Editing a minibinder against EF-hand calcium-binding domain-containing protein 11-like

The target was EF-hand calcium-binding domain-containing protein 11-like, from Anthophila.

Target sequence: MKPNGIKDRASIAFNYADVDGRGSLSKREYKIAMTVVFGCRPNKTEVKQIFQSTERILYGEFESWVFKKSKKDDSYVNADLLFALLDKDHKGYLILDDFYSASKSVNLKVLPTIWQTMFKELDRYRKGYIDFYEFLRILPTT

Starting binder sequence: MSKEKIEKKIDIAIALLLLAERLFRKLLNKDDDPEEKEEIRKFIDAIYDQLERLEEELEEEEQ

In silico complex, binder last:
């Protein structure tokens, strides 16, 4: 049992998104934090409504929105979309090079050993590739 | 850069972040090399920094 799973994700996301350490999130920082928690971008109209009368929200308010959203069945990432973005050659599976190419496309400089470690963790049967169902197991669940 | 291209890069960065955070959480529960944990943490930090930059670019494109 993991009683603090979503709470831990919320705390981590908040602290990283709160770039200046203000203890509060701007609209942009809120969008980043919510996206990280759920793996998909928050509803644009909902974000505008939240920030209509305030410029920043505190952790308690953020955590409340996270818990409220987490109770909805459709709150989490579109796994098909993310898989397809990483699978640049549309092979139906992911290989180590797909992760390297993805990181380069978003200007991330990372040591190859990180991708090797990540791949080893996900590729349980040491097939040399990761299928869609193995990818699904890493995504946030209710 | 077009709005659609920026949004695609944001989604790619999110996918990489979810993978990196999953790996980091698994390593916190193991008696593993602390240097590896620090490298993964730095990678997670870099992804968050890039997400911030991409969101800023997107806001500039949206007016």
């Amino acid at each position: 049992m993991k009683p603090n799973g979503i709470k831990d994700r919320a705390s981590i996301a908040f602290n990283y998104a709160d770039v200046d350490g203000r203890g509060s999130l701007s609209k942009r920082e809120y969008k980043i934090a919510m996206t990280v928690v759920f793996g998909c971008r928050p509803n644009k109209t909902e974000v505008k409504q939240i920030f209509q009368s305030t410029e920043r929200i505190l952790y308690g308010e953020f955590e409340s929105w996270v818990f409220k959203k987490s109770k909805k069945d459709d709150s989490y990432v579109n796994a098909d979309l993310l898989f397809a973005l990483l699978d640049k050659d549309h092979k139906g599976y992911l290989i180590l090079d797909d992760f390297y190419s993805a990181s380069k496309s978003v200007n991330l400089k990372v040591l190859p050993t990180i991708w090797q470690t990540m791949f080893k963790e996900l590729d349980r049967y040491r097939k040399g590739y990761i299928d869609f169902y193995e990818f699904l197991r890493i995504l946030p669940t209710t | 850069m077009s709005k659609e291209k920026i949004e695609k890069k944001i989604d790619i960065a999110i996918a990489l972040l979810l993978l990196a955070e999953r790996l980091f959480r698994k390593l916190l529960n193991k008696d593993d090399d602390p240097e590896e944990k620090e490298e993964i943490r730095k990678f997670i930090d870099a992804i968050y920094d890039q997400l911030e930059r991409l969101e800023e670019e997107l806001e500039e494109e949206e007016q």

Every structure and binding outcome below was predicted by computation, and none was measured.

Round 1. Once D45K/E56D was made, the binder was predicted to grip the target about as tightly as the starting design, which remained the current lead. On the binder's second helix, Asp45 had only grazed target Tyr16, and Lys45 found no lasting partner. Asp56, though shorter than glutamate, kept the salt bridge to target Arg28, so little changed at either site.

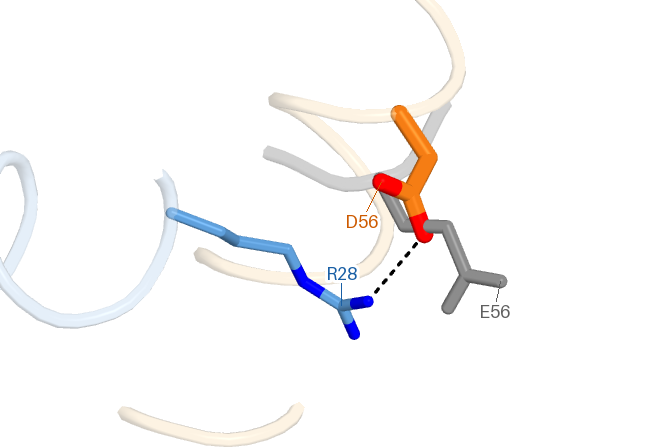
E56D beside target Arg28, with the old side chain in gray, the new one in orange and the target residue in blue. Throughout, dashed lines are the polar contacts of just the one model drawn; a bond that most other predictions lack is treated as absent in the text.

Round 2. The binder carrying D11L/E52R outperformed the current lead in predicted binding, and both edits were carried forward. On the first helix, Asp11 had rested against target Leu85, whereas Leu11 reached Leu81 too, plausibly suiting this nonpolar patch better than a carboxylate. On the second helix, Glu52 had lain against target Arg28; Arg52 instead hydrogen-bonded to the target's Tyr16 backbone and touched Val19 and Ile32. Either edit, or both, could have produced the gain.

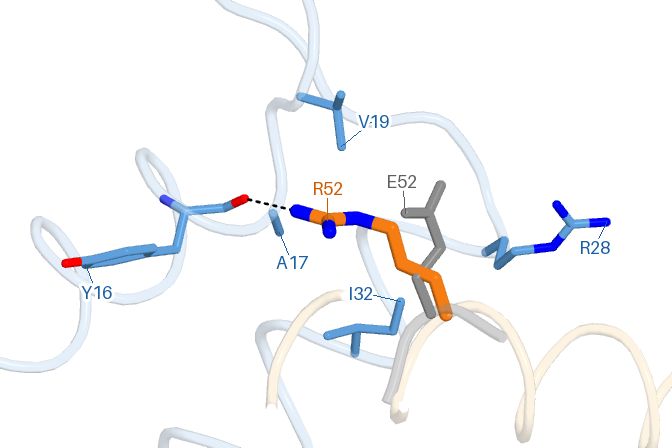
E52R with target Tyr16, Val19, Arg28 and Ile32.

Round 3. Benchmarked against the current lead, the A15Y/E39W variant ranked far lower for predicted binding and was dropped. Binder Ala15 had nestled against target Leu82 and Leu86, but Tyr15 met Gly39 and Cys40 as the binder shifted position. Binder Trp39 lay on target Thr117, giving up the glutamate's hydrogen bond to Thr113 and contact with Ile114. The space around position 15 was probably too small for a ring, although E39W may have contributed.

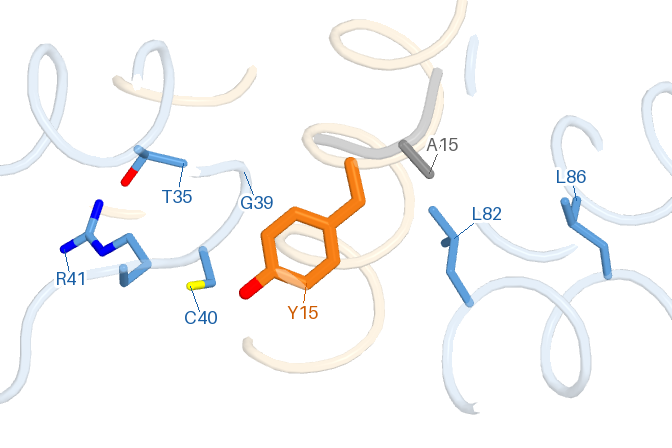
A15Y with target Gly39, Cys40, Leu82 and Leu86.

Round 4. Variant L11Y/R52N behaved in the predictions as a binder roughly equivalent to the current lead and was not kept. Binder Tyr11 left target Leu81 but retained Leu85, added Cys40, Arg41 and Leu82, and hydrogen-bonded to the Arg41 backbone. Binder Asn52 lost the arginine's hydrogen bond and only brushed target Arg28 and Ile32. A gain at one site may have offset a loss at the other, or neither mattered much.

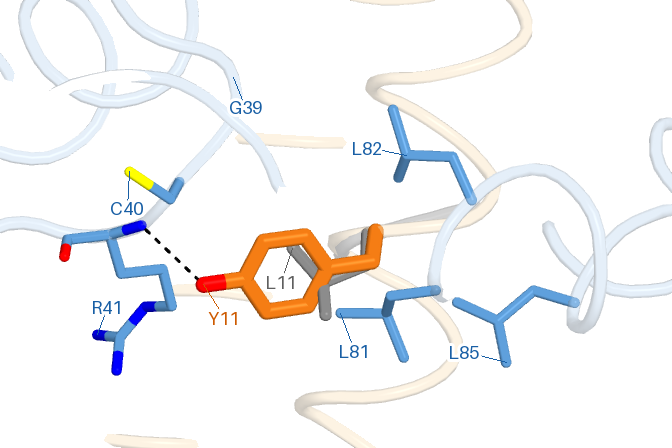
L11Y with target Cys40, Arg41, Leu81, Leu82 and Leu85.

Round 5. With L18Y/L23Y, the modelled complex seemed more tightly bound, and this variant became the current lead. On the first helix, Leu18 had touched target Leu139 and Pro140. Tyr18 kept both, added target Val36, Leu82 and Ile138, and hydrogen-bonded to the backbone of Val36 and Gly39, which a leucine side chain cannot do. Binder Tyr23 sat on target Thr117 and Met118, as Leu23 had. The contacts pointed to Tyr18, but the edits were not tested separately.

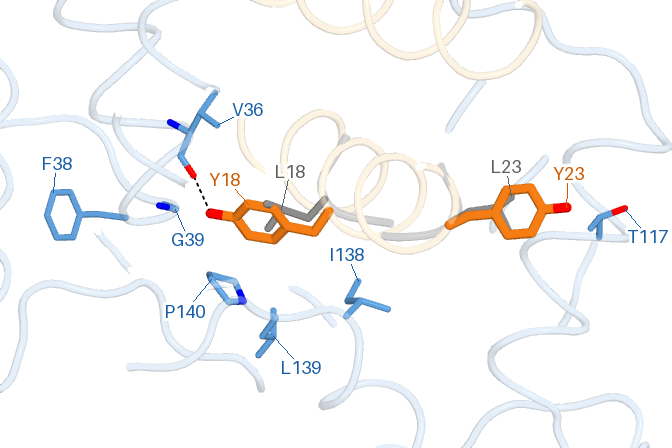
L18Y/L23Y with target Val36, Gly39, Thr117, Ile138, Leu139 and Pro140.

Round 6. Once L16F/L58E was made, the binder was predicted to hold the target far more loosely than the current lead, and the edits were discarded. Binder Leu16 had fitted against target Ala102 and Trp115, and binder Leu58 against target Arg41. The variant could not be placed reliably, so its contacts offered no explanation. Crowding by the larger phenylalanine was one possibility, but an effect of Glu58 could not be excluded.

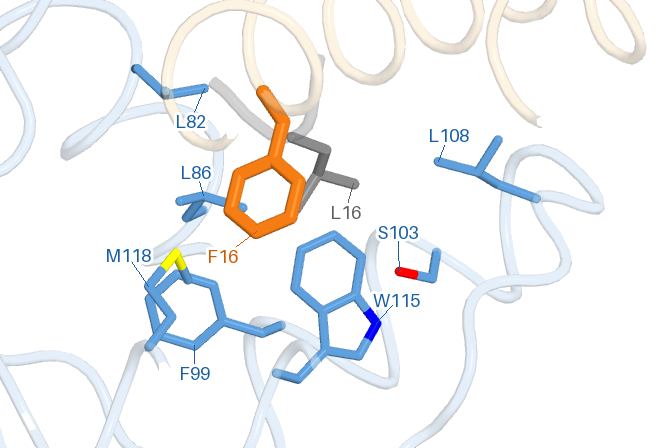
L16F with target Leu86, Phe99, Ser103, Leu108 and Trp115.

Round 7. The binder carrying I12T/L19A roughly matched the current lead in predicted binding and did not replace it. Binder Thr12 kept target Ala102 and Val106 but lost Leu85. Binder Leu19 had reached target Phe99, Trp115, Met118, Leu122 and Ile138, of which Ala19 retained only Trp115. The contacts did not explain why shedding so much nonpolar packing made so little difference.

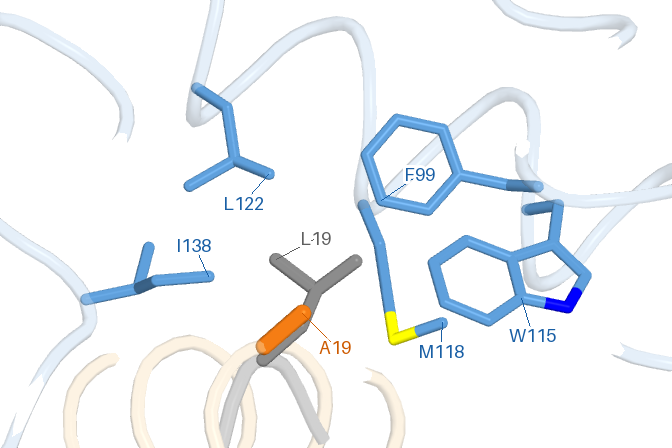
L19A with target Phe99, Trp115, Met118, Leu122 and Ile138.

Round 8. Set against the current lead, the L11M/E59D variant ranked about equally for computed binding and was not adopted. Binder Met11 stayed on target Leu82 and Leu85 while trading Leu81 for Cys40. Binder Asp59 preserved the salt bridges to target Arg28 and Lys31. Each edit conserved the character of its site, one hydrophobic and one acidic, which probably accounted for the tie.

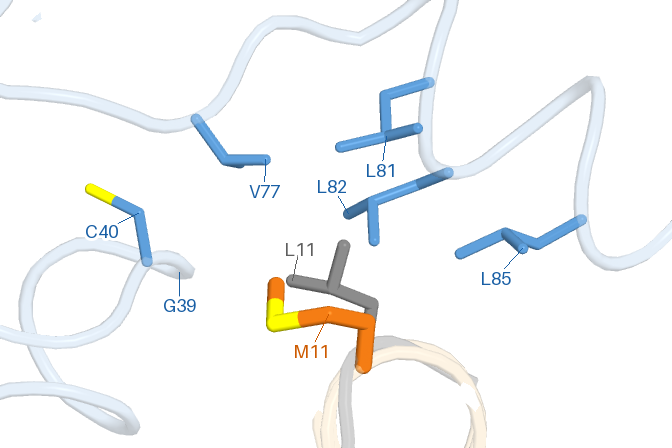
L11M with target Cys40, Leu81, Leu82 and Leu85.

Round 9. Variant F43H/Y48K was predicted to be a much weaker binder than the current lead and was rejected. On the second helix, Phe43 had lain against target Leu108, Trp115 and Met118; His43 moved to target Val110, Leu111 and Ile114, hydrogen-bonding to the Leu111 backbone. Binder Tyr48 had covered target Tyr16, Ile32 and Val36, whereas Lys48 scarcely reached Tyr16. These nonpolar surfaces seemed poorly served by more polar side chains, though the loss could not be apportioned.

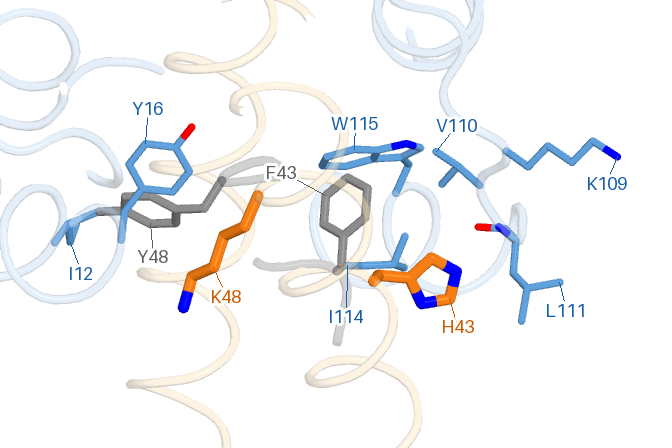
F43H/Y48K with target Tyr16, Val110, Leu111, Ile114 and Trp115.

Round 10. With L11I/L17I, the modelled complex seemed about as tightly bound, and the current lead stood. Binder Ile11 touched target Leu81, Leu82 and Leu85, and binder Ile17 touched target Val36, just as the leucines had. Both sites apparently tolerated different branching in a hydrophobic side chain of the same size.

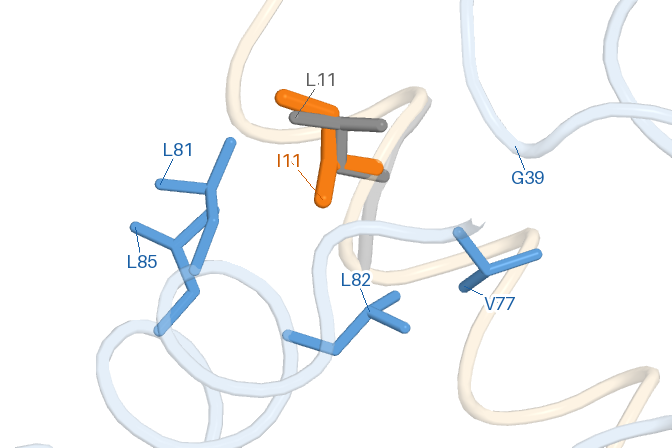
L11I with target Leu81, Leu82 and Leu85.

Round 11. Once R52M/E55R was made, the binder was expected to grip more loosely than the current lead, so neither edit was kept. Binder Met52 lost the hydrogen bond to the target's Tyr16 backbone and the contacts with Val19 and Ile32. Binder Glu55 had formed salt bridges with target Lys31 and Arg41. Arg55 instead took up target Tyr16 and Val19 and hydrogen-bonded to the Ala17 backbone, but lay near the like-charged Arg28. Reversing a charge beside this basic patch plausibly hurt, though R52M may also have done so.

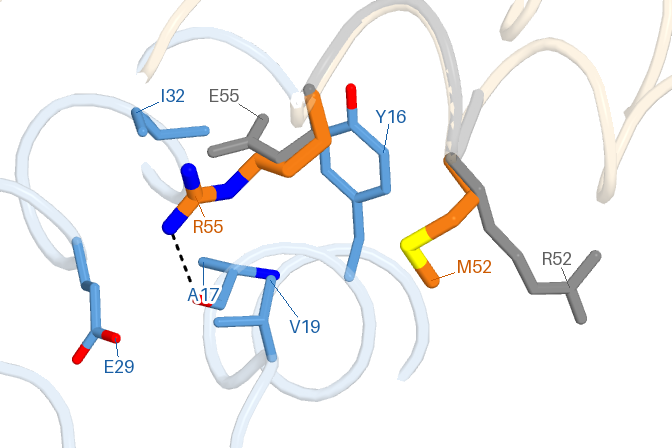
R52M/E55R with target Tyr16, Ala17, Val19 and Ile32, the old binder overlaid on the new pose.

Round 12. The binder carrying I12V/R22E was about level with the current lead in predicted binding and was set aside. Like threonine earlier, binder Val12 kept target Ala102 and Val106 and lost Leu85. Binder Glu22 still touched target Ile138 but gave up the arginine's packing and backbone hydrogen bond at target Arg137. The lost interactions therefore appeared dispensable.

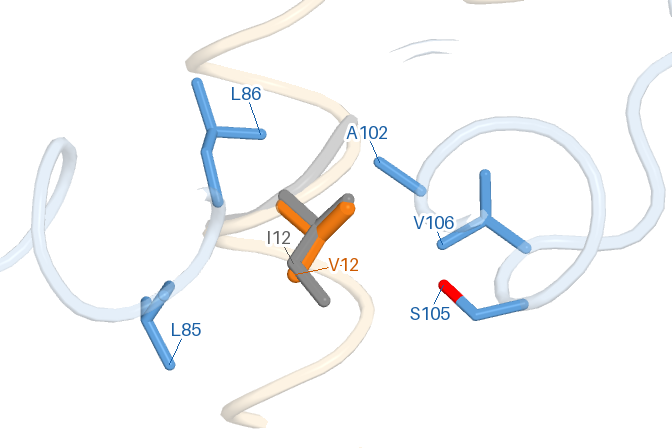
I12V with target Leu85, Ala102 and Val106.

Round 13. Benchmarked against the current lead, the E7K/F43H variant ranked far lower for predicted binding and was dropped. Binder Glu7 had formed a salt bridge with target Arg41, while Lys7 had no stable contact. Binder His43 again left target Leu108, Trp115 and Met118, touching only Leu111, and the binder moved on the target. A second large loss involving F43H suggested that Phe43 was an anchor, although another edit accompanied it each time.

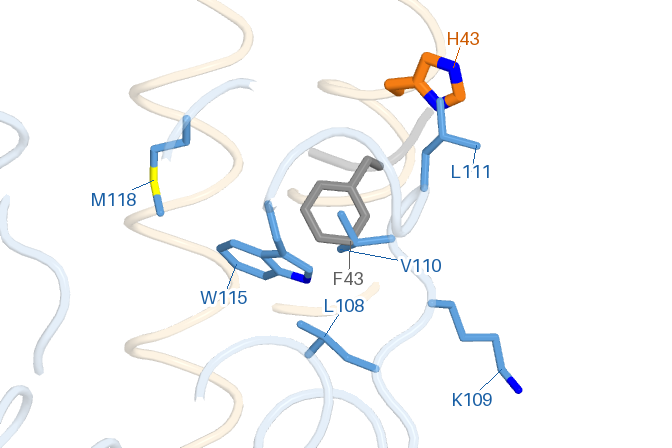
F43H with target Leu108, Leu111, Trp115 and Met118.

Round 14. Variant L51F/E59M behaved in the predictions as a weaker binder than the current lead and was not retained. Binder Phe51 added target Val36 to the leucine's contact with Ile32. Uncharged binder Met59, however, could not form the salt bridges to target Arg28 and Lys31, and merely skimmed Arg28. Since aspartate had been tolerated there, the missing charge was a likely cause, though the bulkier Phe51 could have played a part.

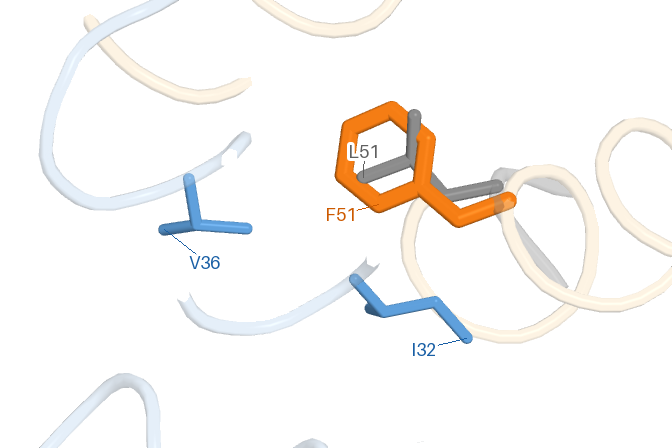
L51F with target Ile32 and Val36.

Round 15. With L19R/R25I, the complex was predicted to be far more loosely bound, and the current lead was retained. No dependable binding arrangement emerged, so only the old contacts were informative. Binder Arg25 had made glancing contact with target Asn4, Asp8 and Ile12, whereas binder Leu19 had occupied the hydrophobic pocket around target Phe99 and Trp115. Given that alanine had been tolerated at position 19, introducing a long, charged side chain was a likelier cause than losing leucine, although R25I was not tested alone.

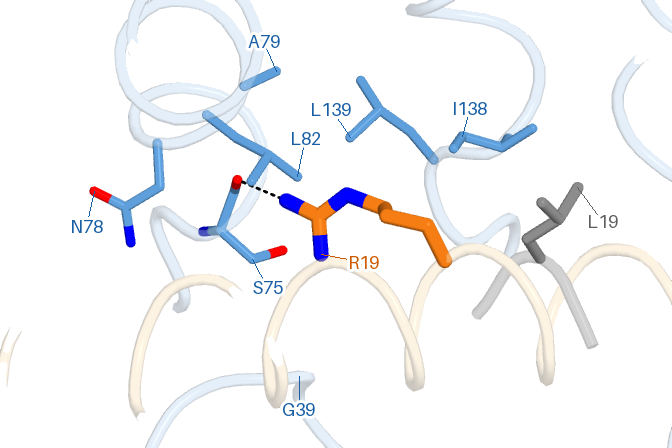
L19R with target Asn78, Ala79, Leu82, Ile138 and Leu139.

Round 16. Once K26Y/L58W was made, the binder was predicted to grip about as tightly as the current lead, which stayed unchanged. Binder Tyr26 remained against target Glu121 without the lysine's salt bridge, and binder Trp58 lay on target Arg41 as leucine had. The salt bridges from binder Glu7 and Glu62 to target Arg41 also disappeared. Either these pairings contributed little or the larger rings compensated.

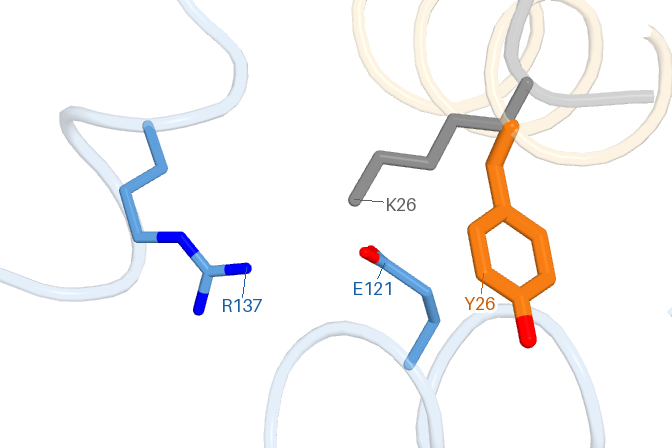
K26Y with target Glu121 and Arg137.

The best design overall came from round 5. It carried D11L/L18Y/L23Y/E52R, had a confidently modelled interface and was predicted to bind better than the starting design.

Final binder sequence: MSKEKIEKKILIAIALLYLAERYFRKLLNKDDDPEEKEEIRKFIDAIYDQLRRLEEELEEEEQ

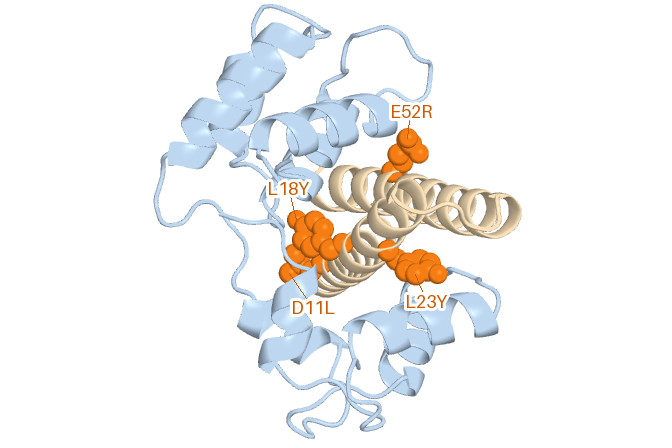
The whole final complex, with the target in pale blue, the binder in pale orange and the side chains that differ from the start as orange spheres.

The predictions favored a binder with a broad hydrophobic face and an acidic edge. On the first helix, this meant a sizeable, largely nonpolar residue at position 11 against target Leu85, a small one at 15 against target Leu82 and Leu86, and leucine at 16 beside target Trp115. Tyrosines at binder positions 18 and 23 were favored as a pair, with Tyr18 combining packing and hydrogen bonds to the target backbone. Binder positions 12 and 19 accepted smaller uncharged residues.

On the second helix, the predictions favored Phe43 against target Leu108, Trp115 and Met118, and Tyr48 against target Tyr16, Ile32 and Val36. Acidic residues at binder positions 55 and 59 complemented target Arg28, Lys31 and Arg41. Binder Arg52 belonged to an improving pair but was not shown to be essential. The changes to avoid, all inferred from paired edits, were large rings at binder positions 15 and 16, arginine at 19, histidine at 43, lysine at 48, and loss of negative charge at 55 or 59.